# Side-chain changes in a minibinder against a CAP domain-containing protein

The target was a CAP domain-containing protein from Flavobacteriales.

Target sequence, possibly a single domain: MSVKNLLWTLSVVFSLAITSCSSEDSVSEKTEISLKTYQYTNTELDLMDRINQYRAGKGLPNLQQIEHVSYKAYEHNLFMIENNQVSHQNFENRSNHLRQALPASRVGENIAYNFQSNNGVLNAWLASEGHAKNIEGDFTHFGISISTDSNGKKYYTNIFIKK

Starting binder sequence: MLEELIKEYGVNILELDEENNLIIAYMFVELDDDDDDDDEENVLVVYYDYKKDEIKDIELAKIA

Here is the predicted structure of the unmutated complex.
């Protein structure tokens, strides 16, 4: 009988993440992709839970959270805030990054601006055929970021992936 | 009044916020100066105080 010694104490190496994302920052080393952590607010957790409650009511599997997906959503929120713009601009770059980093075979994205409640955001997305298609889509994981600009206006980016 | 806005634009979604005495109406609207953006849709959000019978606020929201 062999006895396995399972003495692997992982030292928790915690590095403070740099929070400055407003400037052009080359995050990629060419072949190596570092996955980012993300700290969720209760509002972000609530919206992700509402999406999964909707999916469960349709008989669809729950989507699992990936912090790095929410980090990419956050980067796009900051871009939209900085440029005073609501768009999918640079989606191809976000999609290509996620396809390499996680990896992912499919990527979808829903955006919302200037809503006051998660219920309003979700209902508006569900009333739109293209956005509802993402929420009901054949994905496995997702991430959400909700960011507020200096005028109190909220930007929502929800990214869906199939791993 | 809320009924007139509903009649003009149609209402896609109604929500009740009992805590604030609000009916919240969401109306997809077409803005003339929109670019031909892919999935961009404009949403008029009307906050109606049903206790006071008045529109408390109107906001323009967007989905993309």
């Amino acid at each position: 009988m062999s006895v396995k010694n399972l003495l692997w104490t992982l030292s928790v190496v915690f590095s403070l993440a740099i929070t400055s994302c407003s400037s052009e920052d080359s995050v990629s080393e060419k072949t190596e992709i570092s996955l980012k952590t993300y700290q969720y607010t209760n509002t972000e957790l609530d919206l992700m839970d509402r999406i999964n409650q909707y999916r469960a009511g349709k008989g669809l599997p729950n989507l699992q959270q990936i912090e790095h997906v929410s980090y990419k959503a956050y980067e796009h929120n900051l871009f939209m805030i900085e440029n005073n713009q609501v768009s999918h601009q640079n989606f191809e770059n976000r999609s290509n990054h996620l396809r390499q980093a996680l990896p992912a075979s499919r990527v979808g994205e829903n955006i919302a601006y200037n809503f006051q409640s998660n219920n309003g955001v979700l209902n508006a997305w569900l009333a739109s055929e293209g956005h509802a298609k993402n929420i009901e889509g054949d994905f496995t994981h997702f991430g959400i970021s909700i960011s507020t600009d200096s005028n109190g206006k909220k930007y929502y980016t929800n990214i869906f992936i199939k791993k | 009044m809320l009924e007139e806005l509903i009649k003009e634009y149609g209402v896609n979604i109604l929500e009740l916020d009992e805590e604030n005495n609000l009916i919240i109406a969401y109306m997809f609207v077409e803005l003339d100066d929109d670019d031909d953006d892919d999935d961009e849709e404009n949403v008029l959000v009307v906050y109606y105080d049903y206790k006071k019978d008045e529109i408390k606020d109107i906001e323009l929201a967007k989905i993309a």

All structures and shifts in binding described here were computed predictions, and none was measured.

Trial 1. The F28Y and A64F variant was predicted to bind far less strongly than the reference, meaning the best design so far, here the starting binder. On binder strand 2, Tyr28 still lay against target Ala124 and Ala127 and added a hydrogen bond to the Ala124 backbone. At the end of strand 4, Phe64 reached target Val86 and Ser87 but lost a backbone hydrogen bond to His88. The added contacts may not have repaid that loss or the cost of burying a hydroxyl.

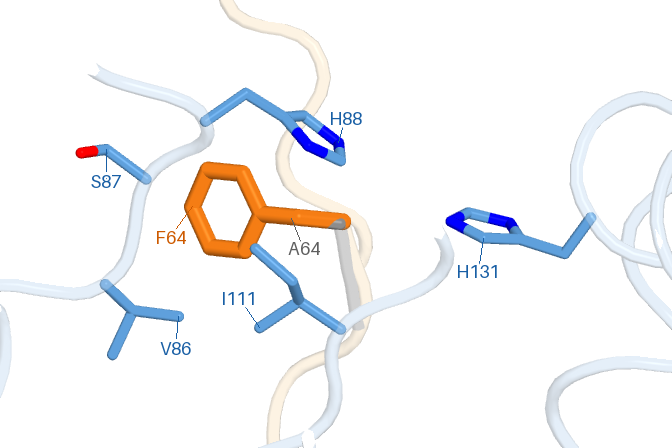
A64F near target Val86, Ser87, His88, Ile111 and His131, with the old side chain gray, the new one orange and target residues blue. Each close-up shows one of several predicted models, with close polar atoms joined by dashes; only those that persist from model to model count as bonds in the text.

Trial 2. L60T, I63Y and A64M, all in binder strand 4, greatly weakened predicted binding. In the reference, the backbones of Leu60 and Ala64 hydrogen-bonded to the target, and Ile63 sat in a pocket of target Ala112, Phe115, Ala124, Trp125 and His131. The variant could not be placed reliably, so its contacts offered no explanation.

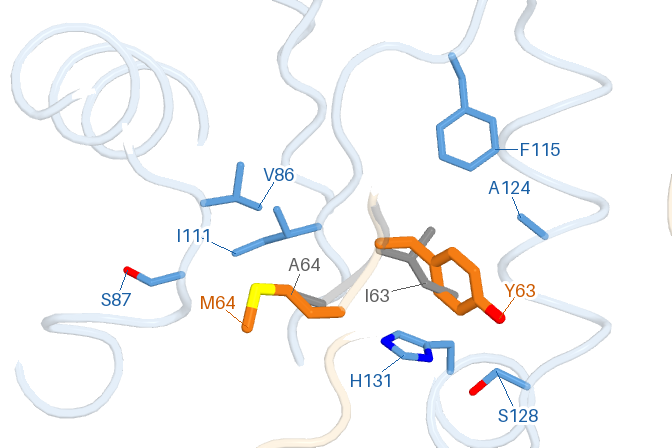
I63Y and A64M, with target Val86, Ile111, Phe115, Ala124 and His131.

Trial 3. For the E41S and I63S variant, modelled binding deteriorated sharply. Ser41, on binder strand 3, lost the glutamate's hydrogen bond to target Ser128, and Ser63 only grazed the pocket that isoleucine had occupied. Binder Glu15 also let go of target Asn119. A small polar side chain probably suited the largely hydrophobic pocket poorly, although either change could have contributed.

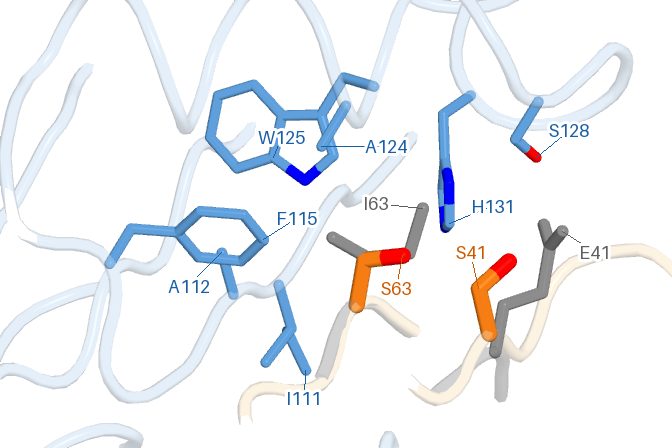
I63S and E41S, with target Ala112, Phe115, Trp125, Ser128 and His131.

Trial 4. Versus the reference, E8K with K62R was predicted to bind about equally well. Position 8, in the binder's helix, had no lasting contact either way. Arg62, like lysine, rested against target Val86 and Tyr113 and kept the backbone pairing with Tyr113, as befits an exchange of long, basic side chains. The starting design remained the reference.

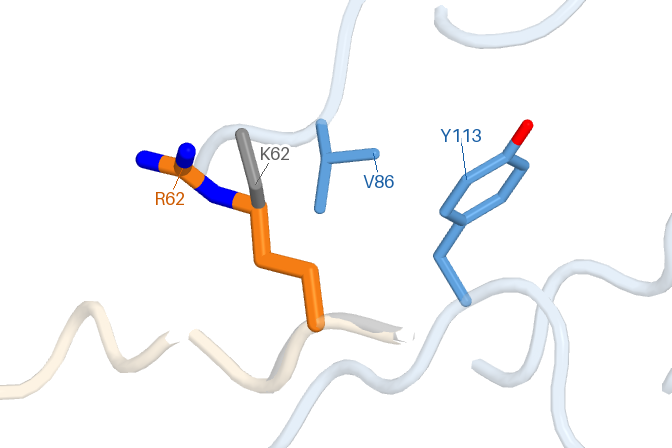
K62R, with target Val86 and Tyr113.

Trial 5. In the prediction, the D36I and E59Q variant seemed to bind more strongly than the reference. On binder strand 4, Gln59 kept the hydrogen bond to target Asn114 and replaced a salt bridge to Lys153 with a hydrogen bond from its neutral amide. Binder loop residue 36 held no steady contact before or after. The contacts did not clearly explain the gain, and both changes were carried forward.

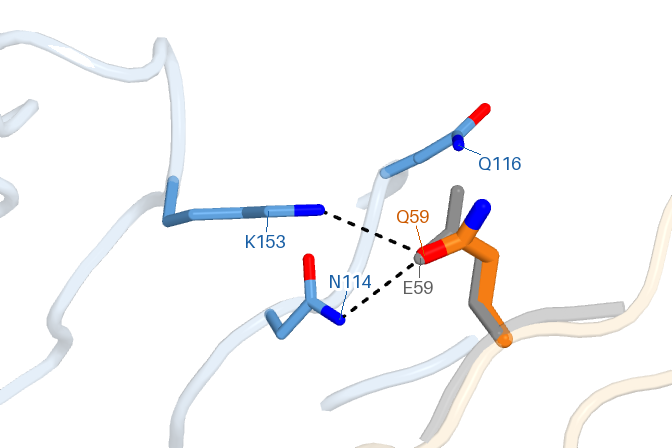
E59Q, with target Asn114, Gln116 and Lys153.

Trial 6. I13L in binder strand 1, together with K62A in strand 4, weakened computed binding. Leu13 still touched target Asn123 but no longer Ala127. Ala62 preserved the backbone pairing with target Tyr113 but fell short of Val86. Both changes thus gave up nonpolar contact, which a new contact between binder Asp39 and target His88 apparently did not offset.

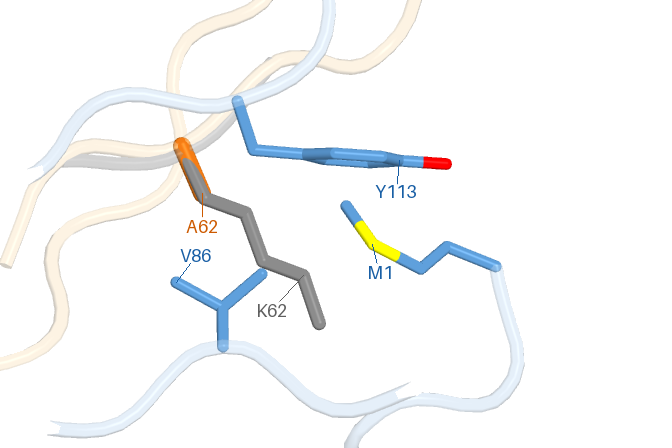
K62A, with target Val86 and Tyr113.

Trial 7. For the E15N, Y47E and I63A variant, predicted binding fell steeply. The binder's shorter Asn15 lost the hydrogen bond to target Asn119, Glu47 lost a faint contact with target Gln116, and Ala63 scarcely reached the pocket. Binder Gln59 also lost its hydrogen bonds. As in trial 3, an underfilled pocket was a plausible cause, though not an isolated one.

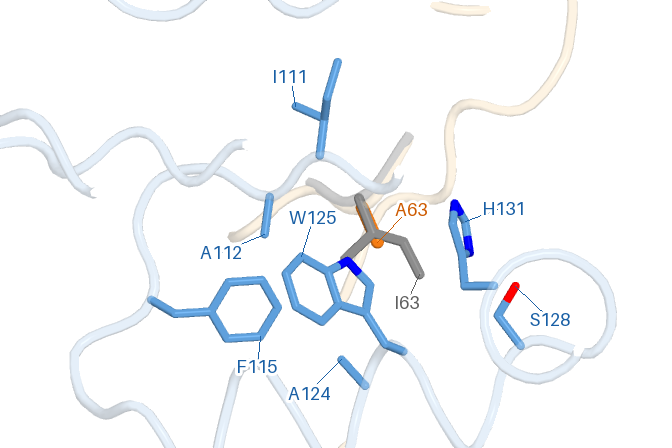
I63A, with target Ala112, Phe115, Ala124, Trp125 and His131.

Trial 8. Versus the reference, the I13F, E40L and Y47F variant was expected to bind better. Binder Phe13 lay on the target helix at Asn123 and Ala124, where isoleucine had met Asn123 and Ala127. Leu40 in the binder loop and Phe47 on strand 3 turned glancing contacts with target Val86 and Gln116, respectively, into firmer packing. Better hydrophobic coverage probably helped, and all three changes entered the reference.

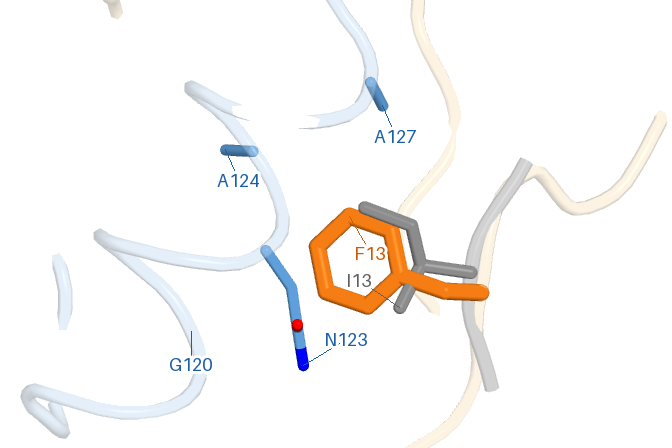
I13F, with target Gly120, Asn123, Ala124 and Ala127.

Trial 9. The F13A, F28Y and L60V variant appeared, as modelled, to bind less strongly than the reference. Binder Ala13 lost target Ala124, while Tyr28 left target Ala124 and Ala127 and merely brushed Ser128. Binder Val60 retained the backbone hydrogen bond to target Asn114. Uncovering the small, nonpolar alanines of the target helix was the likeliest cost.

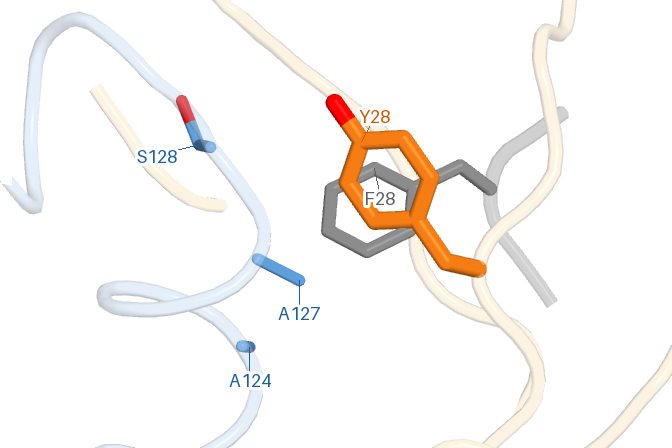
F28Y, with target Ala124, Ala127 and Ser128.

Trial 10. A61E, K62R and A64S, in binder strand 4, greatly weakened predicted binding. Ser64 added a hydrogen bond to target His88, and Glu61 touched target Asn114 as well as Phe115. However, binder Arg62 lost target Val86, and binder Val43 lost target Phe115. Since K62R had been tolerated in trial 4, suspicion fell on the other changes, particularly the charge placed against an aromatic ring by A61E.

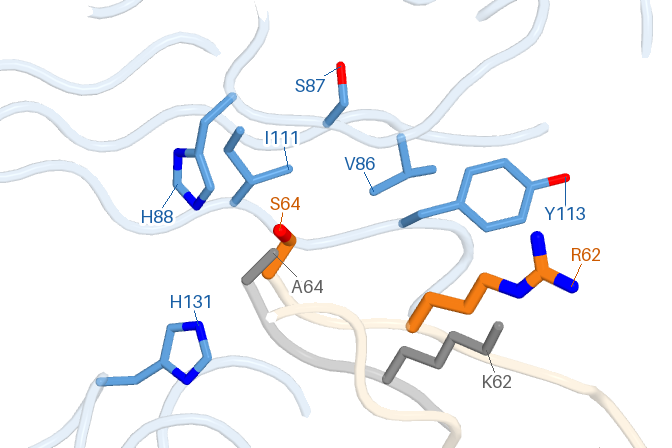
A64S and K62R, with target Val86, His88, Ile111, Tyr113 and His131.

Trial 11. For the L5I and Q59E variant, computed binding stayed about the same, and neither change was kept. Binder helix residue 5 had no stable contact, while Glu59 restored the salt bridge to target Lys153 and still bonded to Asn114. Acid and amide therefore seemed interchangeable here, hinting that the gain in trial 5 owed something to D36I.

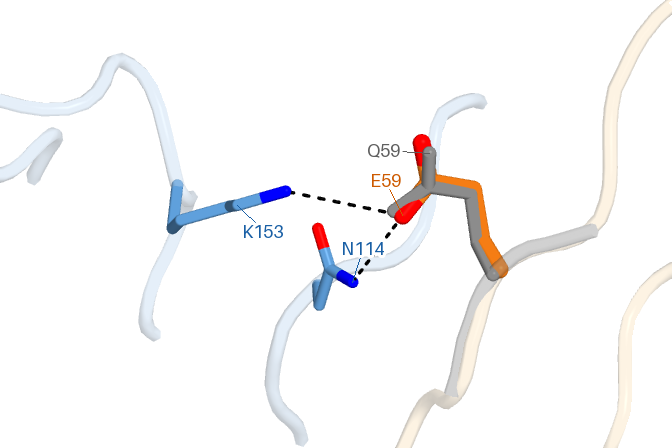
Q59E, with target Asn114 and Lys153.

Trial 12. Versus the reference, I63L with A64K was predicted to bind about as well, and was not adopted. Binder Leu63, as hydrophobic and as large as isoleucine, met the same pocket residues. Binder Lys64 extended over target Val86, Ser87 and His88, while binder Lys62 lost Val86. Unlike phenylalanine in trial 1, lysine preserved all the backbone hydrogen bonds of position 64, which may explain why its length was tolerated.

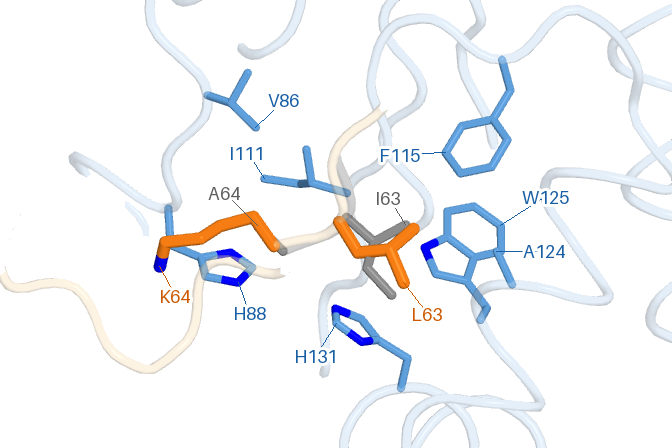
I63L and A64K, with target Val86, His88, Ile111, Phe115 and Trp125.

Trial 13. The E15R and A64V variant seemed, by prediction, to bind less strongly than the reference. On binder strand 1, Arg15 stayed against target Asn119 but lost the glutamate's hydrogen bond to Ser117. Binder Val64 kept its backbone bonds and reached target Val86 and Ser87. Elsewhere, binder Lys62 lost target Val86, and binder Gln59 shifted from target Asn114 to Gln116. Either the missing hydrogen-bond acceptor or the branched valine could have been responsible.

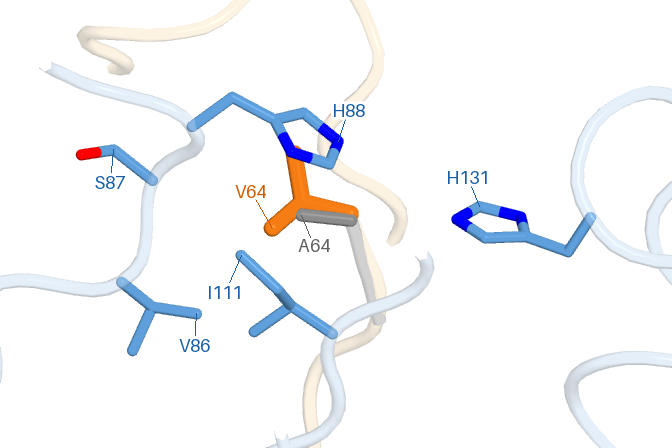
A64V, with target Val86, Ser87, His88, Ile111 and His131.

Trial 14. L5I, M27A and Q59E in the binder left modelled binding essentially as it was, and the reference stood. Glu59 again paired with target Lys153. The only addition to trial 11 was M27A on strand 2, where neither residue engaged the target, so the methionine appeared dispensable.

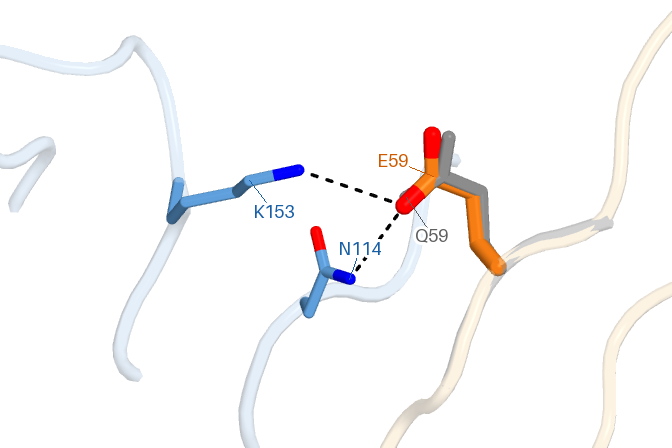
Q59E beside target Asn114 and Lys153.

Trial 15. For the F13T and I63W variant, predicted binding deteriorated. Binder Thr13 traded ring packing on the target helix for a hydrogen bond to Asn123. Binder Trp63 kept the pocket contacts and reached target Ser128, but binder Glu41 and Ala64 lost hydrogen bonds to target Ser128 and His88, respectively, and binder Val43 left target Phe115. The bulky indole may have displaced its neighbours, though its effect could not be separated from the loss of Phe13.

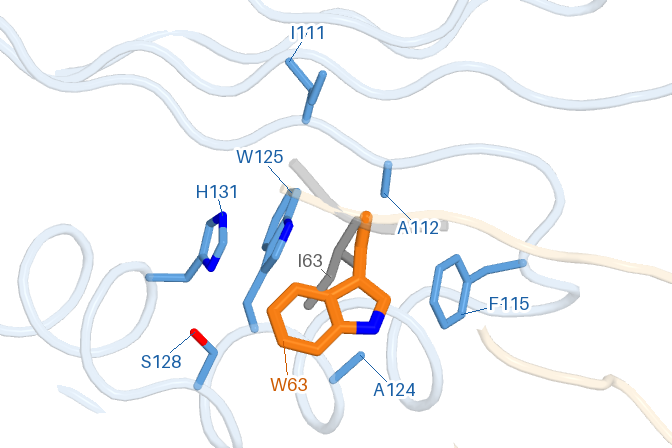
I63W, with target Phe115, Ala124, Trp125, Ser128 and His131.

Trial 16. Versus the reference, N12E with A25L was computed to bind better, and both changes were kept. On binder strand 1, the longer Glu12 reached target Ala127, where asparagine had made no steady contact. Residue 25, on binder strand 2, did not engage the target in either form. The gain may have come from wider coverage of the target helix, from leucine steadying the binder's own sheet, or from both.

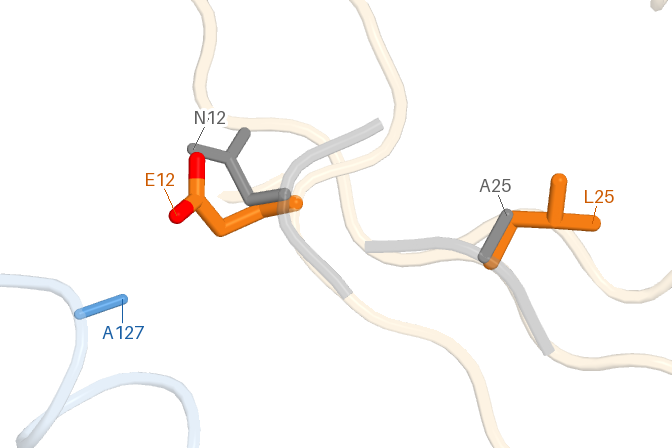
N12E and A25L, with target Ala127.

Trial 17. The L40G and E41Q variant was predicted to bind about as strongly as the reference, which was retained. Binder Gly40 gave up the contact with target Val86, and binder Gln41 lost the hydrogen bonds to target Ser128 and His131. These interactions apparently contributed little, perhaps because they lay in or beside a flexible loop.

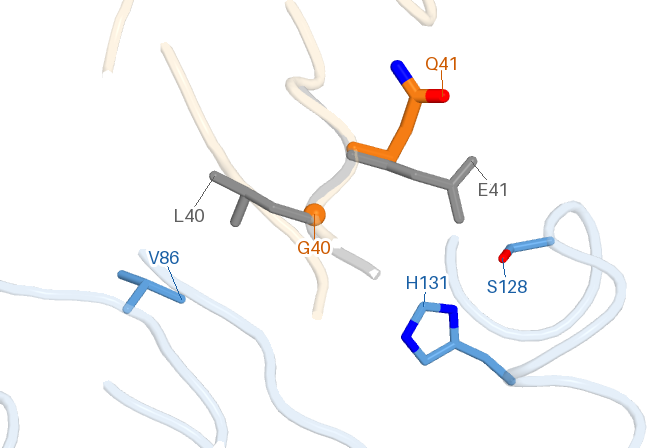
E41Q and L40G, with target Val86, Ser128 and His131.

The best design was that of trial 16, carrying N12E, I13F, A25L, D36I, E40L, Y47F and E59Q. It was predicted to bind far better than the starting binder, with a confidently modelled interface.

Final binder sequence: MLEELIKEYGVEFLELDEENNLIILYMFVELDDDDIDDDLENVLVVFYDYKKDEIKDIQLAKIA

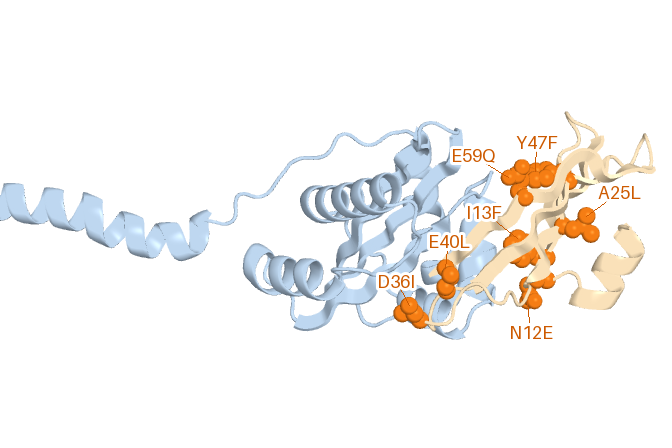
The final complex, with the target pale blue, the binder pale orange and side chains that differ from the start as orange spheres.

The predictions favored a binder whose strand 4 hydrogen-bonded to the target through its backbone: position 60 to target Asn114, 62 to Tyr113, and 64 to Ile111, His88 and His131. Binder position 63 suited a medium aliphatic side chain, isoleucine or leucine. Alanine served at 61 and 64, with lysine also tolerated at 64. Lysine or arginine served at 62, and glutamine or glutamate at 59.

They also favored covering the target helix around Ala124 and Ala127 with binder Phe13 and Phe28, flanked by Glu12. In the best design, binder Glu15 hydrogen-bonded to target Ser117 and Asn119, binder Tyr26 and Val43 met target Phe115, and binder Phe47 met target Gln116.

Predicted binding was poorer in variants with small or aromatic residues at binder position 63, glutamate at 61, tyrosine at 28, reduced packing at 13 or 62, a replacement for Glu15, or phenylalanine, methionine, serine or valine at 64. Each of these came with other changes, so they are choices to avoid provisionally rather than established causes.